Substitutions in a minibinder against an acyl-CoA thioesterase

The binder covered a patch on an acyl-CoA thioesterase from the Terrabacteria group, made up of an exposed strand edge, the loop leading into it and the face of a neighboring helix. Structures and outcomes alike were computed, so every change in binding described here is a prediction and none is a measurement.

Target sequence: MPSAPSSPTSVSDACDHVETLRVRYSDTDAQGIVHHSNYFRWLEESRIGWLEAIGQPYGQLTERGIYLPLTACSCTFQAPVYAGERVDVHLSLDEVTRARVDLTYEILRSEQVTATAASTHAYVDAAGRPLRLKRDDPFWLALQED

Starting binder, 65 residues: SSLEGYSLSIDFDNPEKGVEIIVKRQGSIPTITIKGFDKESVDEIVKLVNEATEKAEKEFEKELQ

Predicted structure:
């Protein structure tokens, strides 16, 4: 007897990682609304979580001489988030090359998008010089996997 | 929509810190864009964003009066 499908099939453009974060009161103003600058901290936490999830934790990348400085980012704030709430950051890979990775983000509260964001990151060595990932580098291979 | 197409932007260029922060508003929806060099830690960006948003709020207040 066939069992019913448990969930719908996701399309290939579903997000690549979800990071759930708790909003602290220290992240908010006197009215309990999250300061916009804290969203950028959430993006960073989500990138760290994403790297761990793909088996390429940032500490291991830096031990191999690979650094991922932020070169640009943006955030559009569509609705406020309050202290005590949880947010889900949906991270997706946008454009990936052997020289850089671009990421997009949706920040949800209770399944509602409250902000969208994007970031760009170059690969650099420990001296800050541009780095091109080798085609057999484990990080490059992980970036190519679905 | 013509209202969503209207924007006001305020650029906070700080070449001594190597960061450009652009605060703009399309209708009632703000966007903050940060362009910078080799920032490993977000803590400096958070500080600069706080400074830029305070300045932008003052400029937006002037535009509304």

The binder's third strand paired with the target's strand, making backbone hydrogen bonds from Pro30, Ile32, Ile34 and Gly36 to target Phe77, Cys75, Cys73 and Thr71, respectively. The binder's helix lay against target Ser37, Phe40, Arg41 and Glu44. Each design was made from the current lead, initially the starting binder, and compared with it.

The first design put leucine in place of Ile34 and was predicted to impair binding. In the binder's pairing strand, Ile34 had rested against target Phe40 and Cys73. Leucine is the same size but branches farther from the backbone, which may have altered the fit. The variant could not be placed reliably, so its contacts were unknown.

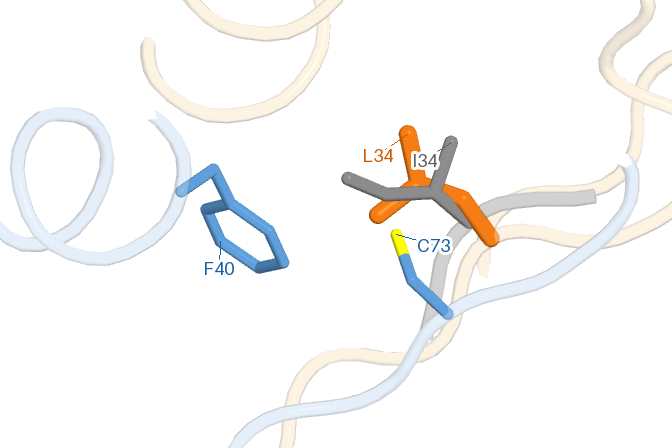
Leucine in place of Ile34 beside target Phe40 and Cys73, with the old side chain gray, the new one orange and target residues blue. Each close-up shows one of several predicted models, with close polar atoms joined by dashes; the description keeps to bonds found in a majority of the models.

With arginine in place of Thr31, threonine in place of Ile34 and methionine in place of Asp38, the modelled interaction got weaker. Thr31 had hydrogen-bonded to target Thr76, while Asp38 only grazed the target's loop. No dependable pose emerged. Threonine offers less nonpolar surface to target Phe40 than isoleucine does, but any of the three substitutions could have contributed.

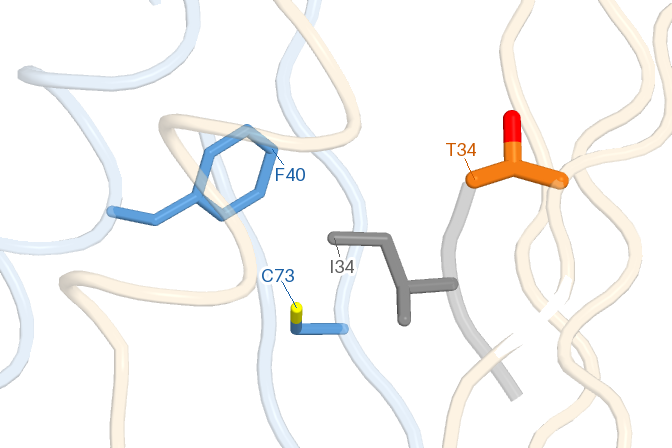
Threonine in place of Ile34 near target Phe40 and Cys73, with the variant laid onto the earlier design's pose.

Alanine in place of Gly36 made the binder much less likely to bind, by the model. Gly36 formed the backbone hydrogen bond to target Thr71 at one end of the pairing strand. An added methyl group takes up room and restricts the backbone, which this sequence may have accommodated poorly, although the variant's position was too uncertain to tell.

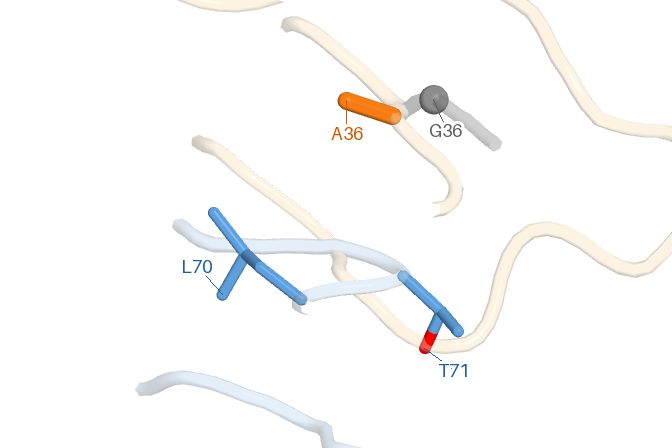
Alanine in place of Gly36 near target Leu70 and Thr71, with the variant laid onto the earlier design's pose.

Methionine in place of Ile32, together with tyrosine in place of Glu40, was computed to be strongly unfavorable. Ile32 had sat among target His36, Phe40 and Phe77, and Glu40, in the binder's loop, had hydrogen-bonded to target Tyr58 and touched Tyr67. Flexible methionine may have filled the aromatic pocket less well, but the pose was unresolved and the two effects could not be separated.

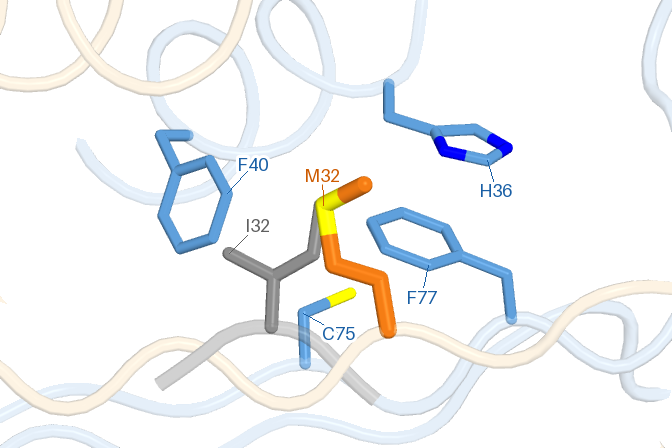
Methionine in place of Ile32, with target His36, Phe40, Cys75 and Phe77.

Proline in place of Lys35 weakened the modelled interaction. The lysine had only brushed target Thr71 and Ala72, and the variant had no trustworthy placement. Proline lacks an amide hydrogen and constrains the backbone, so it plausibly distorted the strand between two residues that paired with the target.

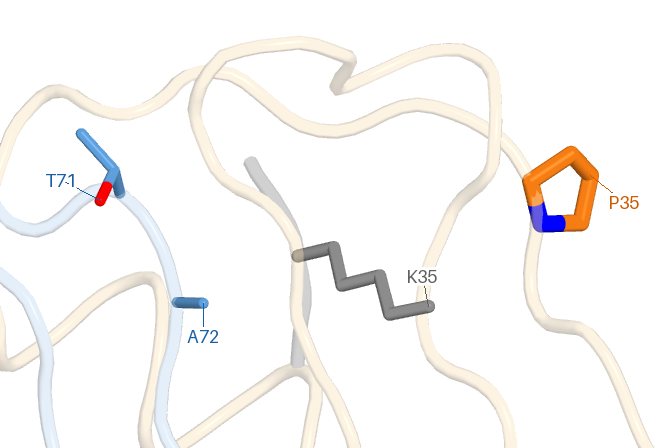
Proline in place of Lys35 near target Thr71 and Ala72, with the variant laid onto the earlier design's pose.

A design with leucine in place of Lys39, serine in place of Glu40 and leucine in place of Val49 was predicted to bind less well. Lys39 had skimmed target Pro69 and Leu70, Glu40 had reached target Tyr58, and Val49, on the binder's helix, had lain against target Ser37 and Phe40. A larger residue may have crowded that helix contact, but the model settled on no arrangement that could show it.

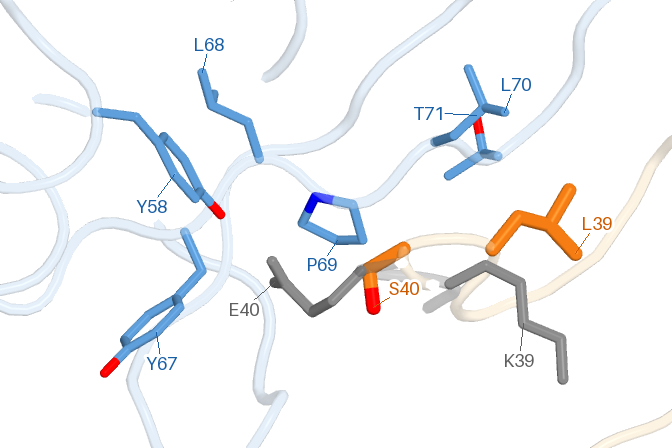
Serine in place of Glu40 and leucine in place of Lys39, with target residues including Tyr58, Tyr67, Pro69 and Leu70.

Leucine in place of Ile34, now with isoleucine in place of Glu40, was predicted to improve binding. Leu34 kept the contacts with target Phe40 and Cys73, including the backbone hydrogen bond. Ile40 gave up the glutamate's contacts with target Tyr58 and Tyr67 and only grazed Leu70. Since Leu34 alone had been unfavorable, Ile40 made the difference in this pairing, though its sparse contacts did not explain how. This design became the current lead.

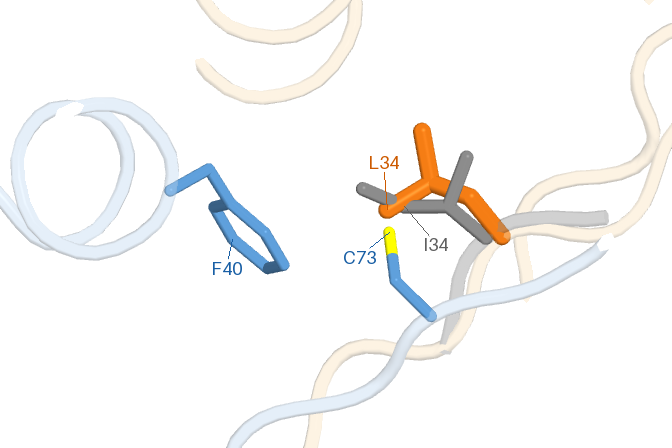
Leucine in place of Ile34, with target Phe40 and Cys73.

Isoleucine in place of Lys39 left predicted binding about the same. The lysine had hardly reached target Pro69, whereas the isoleucine settled against it. A nonpolar side chain suits a proline ring, but this added contact was apparently not enough to matter alone, and it was not kept.

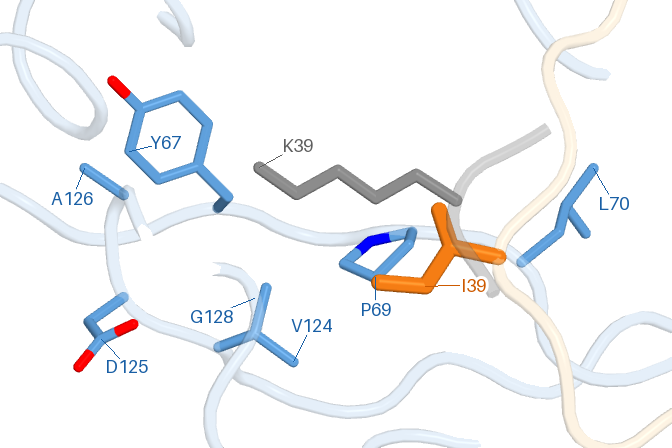
Isoleucine in place of Lys39, with target residues including Tyr67, Pro69, Leu70 and Gly128.

Valine in place of Ile29 and glutamate in place of Asp43 were together computed to be unfavorable. Ile29 had made only glancing contact with target Thr76 and Phe77, and Val29 leaned on Gln78 instead. On the binder's helix, Glu43 preserved the salt bridge to target Arg41. These contacts offered no clear reason for the decline.

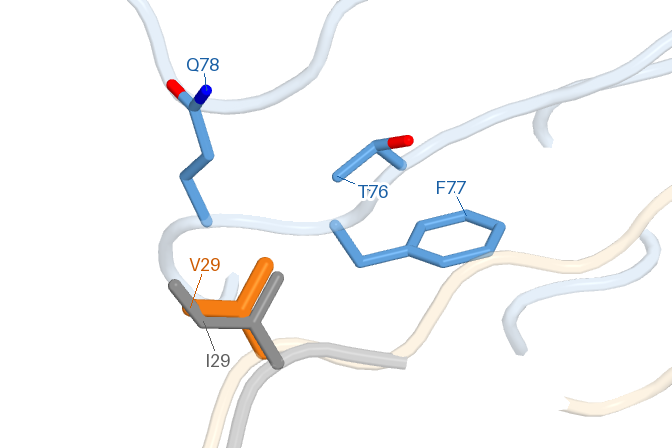
Valine in place of Ile29, with target Thr76, Phe77 and Gln78.

The modelled interaction got much weaker with asparagine in place of Ile29 and leucine in place of Thr31. Thr31 had both touched and hydrogen-bonded to target Thr76, and leucine has no hydroxyl to offer. Both new residues also favor strands less than the old ones, so the pairing may have loosened. The binder's position was left uncertain.

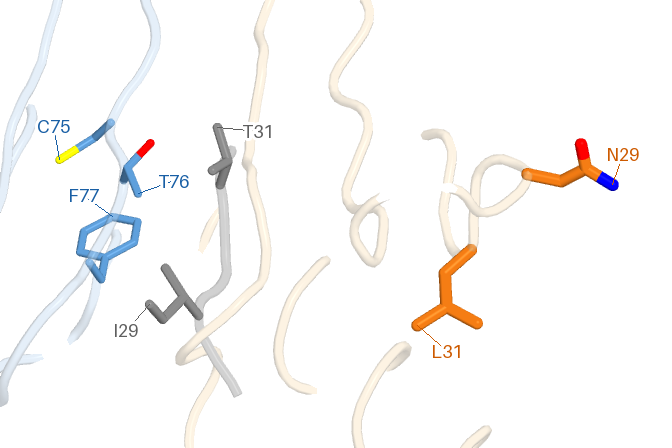
Leucine in place of Thr31 and asparagine in place of Ile29 near target Cys75, Thr76 and Phe77, with the variant laid onto the earlier design's pose.

Isoleucine in place of each of Pro30, Lys35 and Lys39 made the binder more likely to bind, by the model. Ile30 kept the proline's side-chain contact and backbone hydrogen bond with target Phe77 and also reached His36. Ile35, like the lysine, scarcely met target Thr71 and Ala72, while Ile39 again rested on Pro69. Added nonpolar contact and a greater preference for strand geometry may both have helped, but neither Ile30 nor Ile35 was tried alone. All three were carried into the new lead.

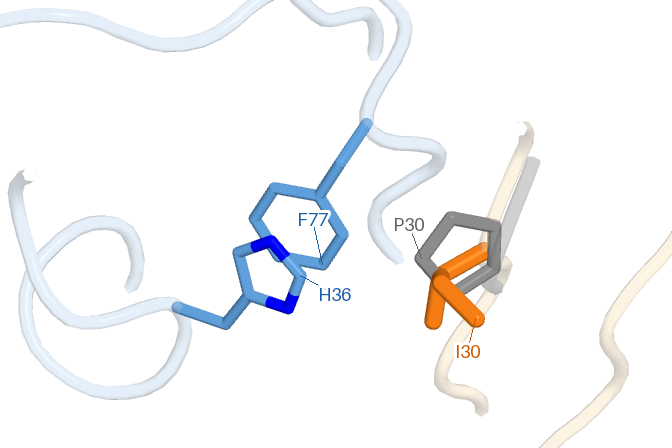
Isoleucine in place of Pro30, with target His36 and Phe77.

Leucine in place of Ile30, with tyrosine in place of Val46, was predicted to impair binding severely. Ile30 had lain against target His36 and Phe77, and Val46 against target Ser37 and Arg41. A tyrosine ring may have been too bulky to fit between the two helices, although no reliable complex was obtained and the leucine could have shared the blame.

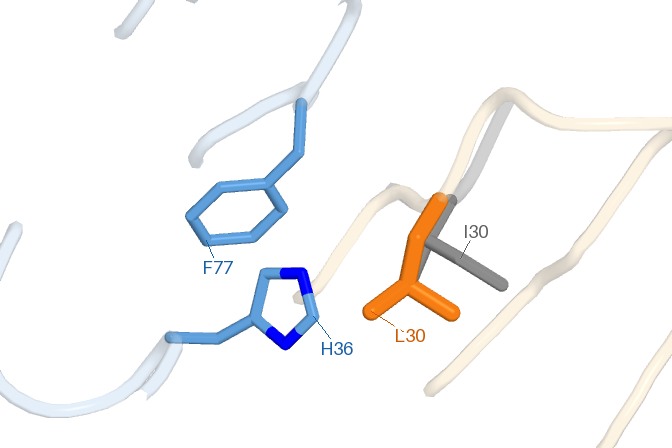
Leucine in place of Ile30, with target His36 and Phe77.

Alanine in place of Val42, proline in place of Asp43 and arginine in place of Val46 greatly weakened the modelled interaction. Ala42 lost the valine's contacts with target Arg41 and Glu44, Pro43 lost the salt bridge to Arg41, and Arg46 only skimmed target Ser37 and Arg41. Farther along, binder Val49 and Asn50 picked up target His36 and His35, respectively, suggesting that the helix had shifted. Trading an acid for a base near target Arg41 probably hurt, as may a proline in the helix.

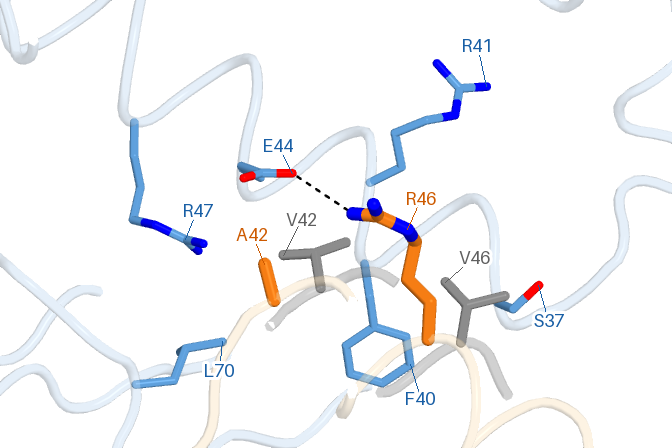
Arginine in place of Val46 and alanine in place of Val42, with target residues including Ser37, Phe40, Arg41 and Glu44.

The next design had valine in place of Ile30, phenylalanine in place of Ile32 and glutamine in place of Val42, and it was far less likely to bind, by the model. The two isoleucines had shared target His36 and Phe77, and Val42 had touched target Arg41 and Glu44. Phenylalanine may have overfilled a pocket already lined with rings, but with three substitutions and no credible pose, that remained a guess.

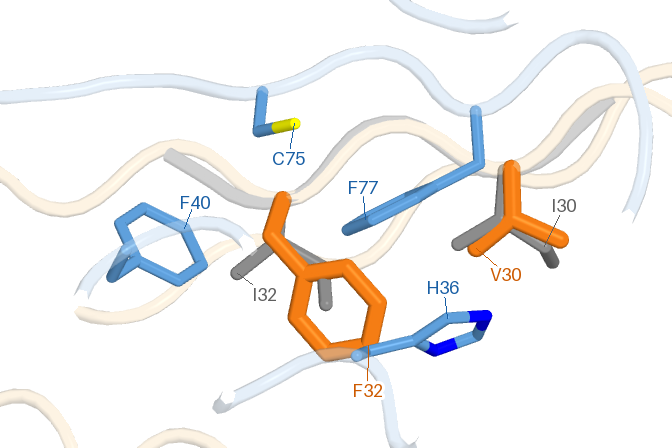
Phenylalanine in place of Ile32 and valine in place of Ile30, with target His36, Phe40, Cys75 and Phe77.

Tyrosine in place of Ile29, methionine in place of Ile32 and glutamate in place of Val46 were computed to be highly unfavorable as a set. Tyr29 made fuller contact, with target Thr76 and Gln78. Glu46 stayed against target Ser37 and formed a salt bridge with Arg41, and binder Val49 reached target His36. However, Met32 lost target Phe40 while keeping its other contacts, and binder Ile30 lost target His36. The gains apparently did not offset poorer filling of the aromatic pocket or the burial of a charge at the helix.

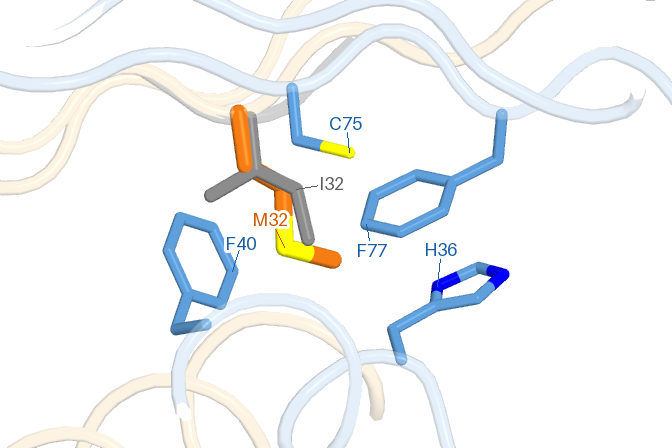
Methionine in place of Ile32, with target His36, Phe40, Cys75 and Phe77.

Valine in place of Ile21 made no appreciable difference to predicted binding. This position on the binder's second strand had no steady contact with the target before or after, consistent with the small effect of removing one carbon. The current lead kept its isoleucine.

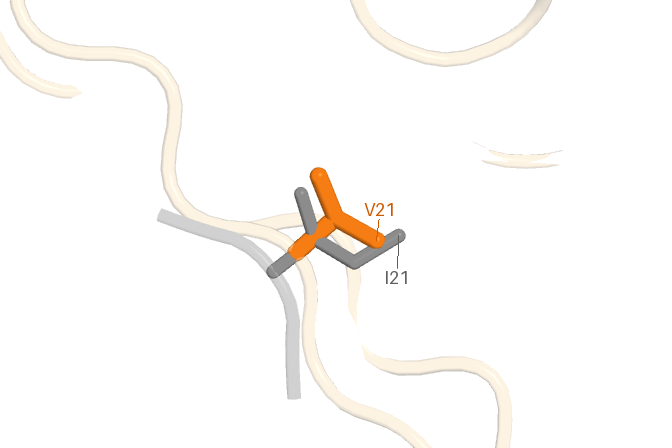
Valine in place of Ile21, with no target residue close enough to be drawn.

Tryptophan in place of Leu34 was predicted to impair binding. The backbone hydrogen bond to target Cys73 survived, but the side chain left Phe40 and Cys73 for target Leu70, Thr71 and Ala72. The large ring seemed not to fit the leucine's space and to have turned toward the target's loop.

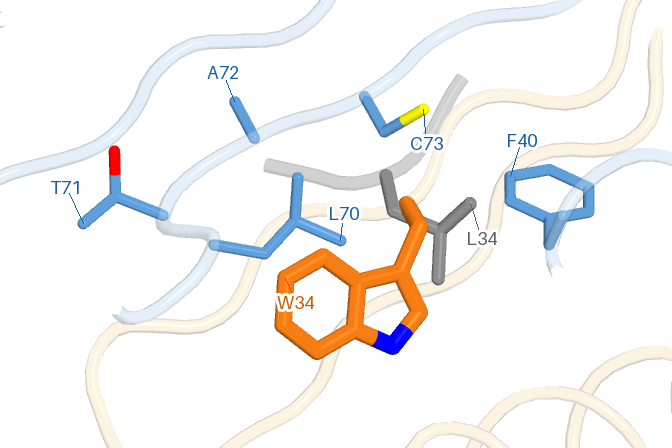
Tryptophan in place of Leu34, with target Phe40, Leu70, Thr71, Ala72 and Cys73.

Alanine in place of Gly36, tried on the current lead, strengthened the modelled interaction. Ala36 kept the backbone hydrogen bond to target Thr71 and set its methyl group against Leu70 and Thr71, although binder Leu34 lost contact with target Phe40. The same substitution had been strongly unfavorable in the starting binder. The five substitutions accepted since then may have settled the strand so that the methyl group had room. This design became the current lead.

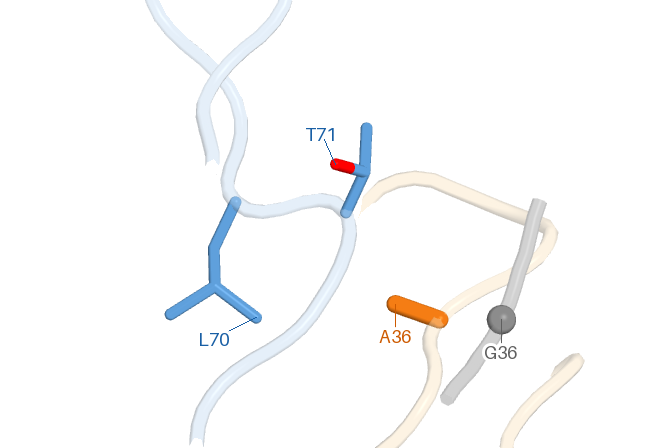
Alanine in place of Gly36, with target Leu70 and Thr71.

With lysine in place of Ser2, lysine in place of Phe37 and leucine in place of Thr53, predicted binding fell sharply. None of the original residues had steadily touched the target, and of the new ones only Leu53 grazed it, at His36. Binder Ala36 lost its contact with target Leu70. Removing the neighboring Phe37 may have unsettled the binder's own loop, but the contacts did little to explain so large a drop.

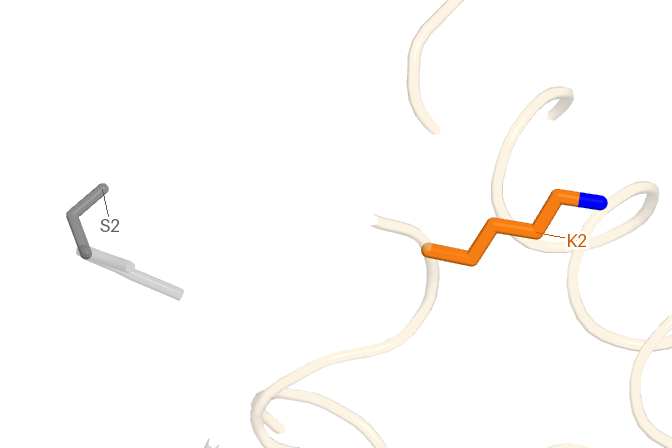
Lysine in place of Ser2, with the old binder laid onto the new pose and no target residue close enough to be drawn.

The best design overall carried Ile30, Leu34, Ile35, Ala36, Ile39 and Ile40. It was predicted to bind far better than the starting binder, and its interface was modelled with confidence.

Final binder: SSLEGYSLSIDFDNPEKGVEIIVKRQGSIITITLIAFDIISVDEIVKLVNEATEKAEKEFEKELQ

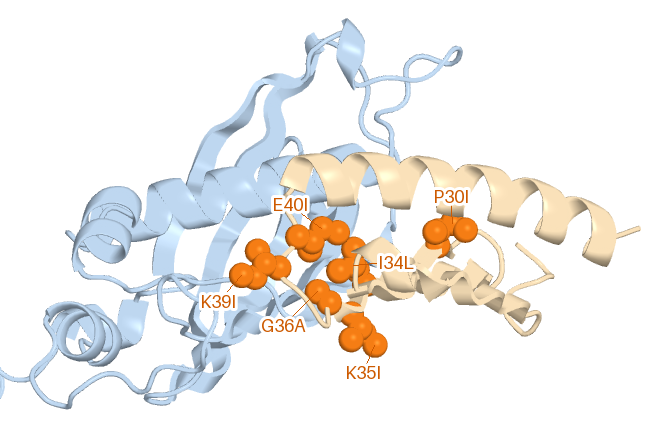
The whole final complex, with the target pale blue, the binder pale orange and the side chains that differ from the start as orange spheres.

The predictions favored a binder strand paired through its backbone at positions 30, 32, 34 and 36 with target Phe77, Cys75, Cys73 and Thr71. They favored isoleucine at 30 and 32 against the target's aromatic residues, threonine at 31 for the hydrogen bond to target Thr76, and a medium aliphatic residue at 34. Leucine at 34 and alanine at 36 were favored only alongside other substitutions. In the binder's loop, isoleucine at 39 and 40 was part of the preferred combination, and the hydrogen bond to target Tyr58 was dispensable.

Against the target's helix, the predictions favored keeping compact valines at binder positions 42, 46 and 49, Ile45 on target Phe40, Asp43 opposite target Arg41, and Asn50 hydrogen-bonded to target Ser37. The evidence there was less direct, since these positions were changed only in combinations or not at all. The predictions argued against proline at 35 and tryptophan at 34 and, more tentatively, against methionine or phenylalanine at 32, bulky or charged residues at 46, and the loss of binder Phe37.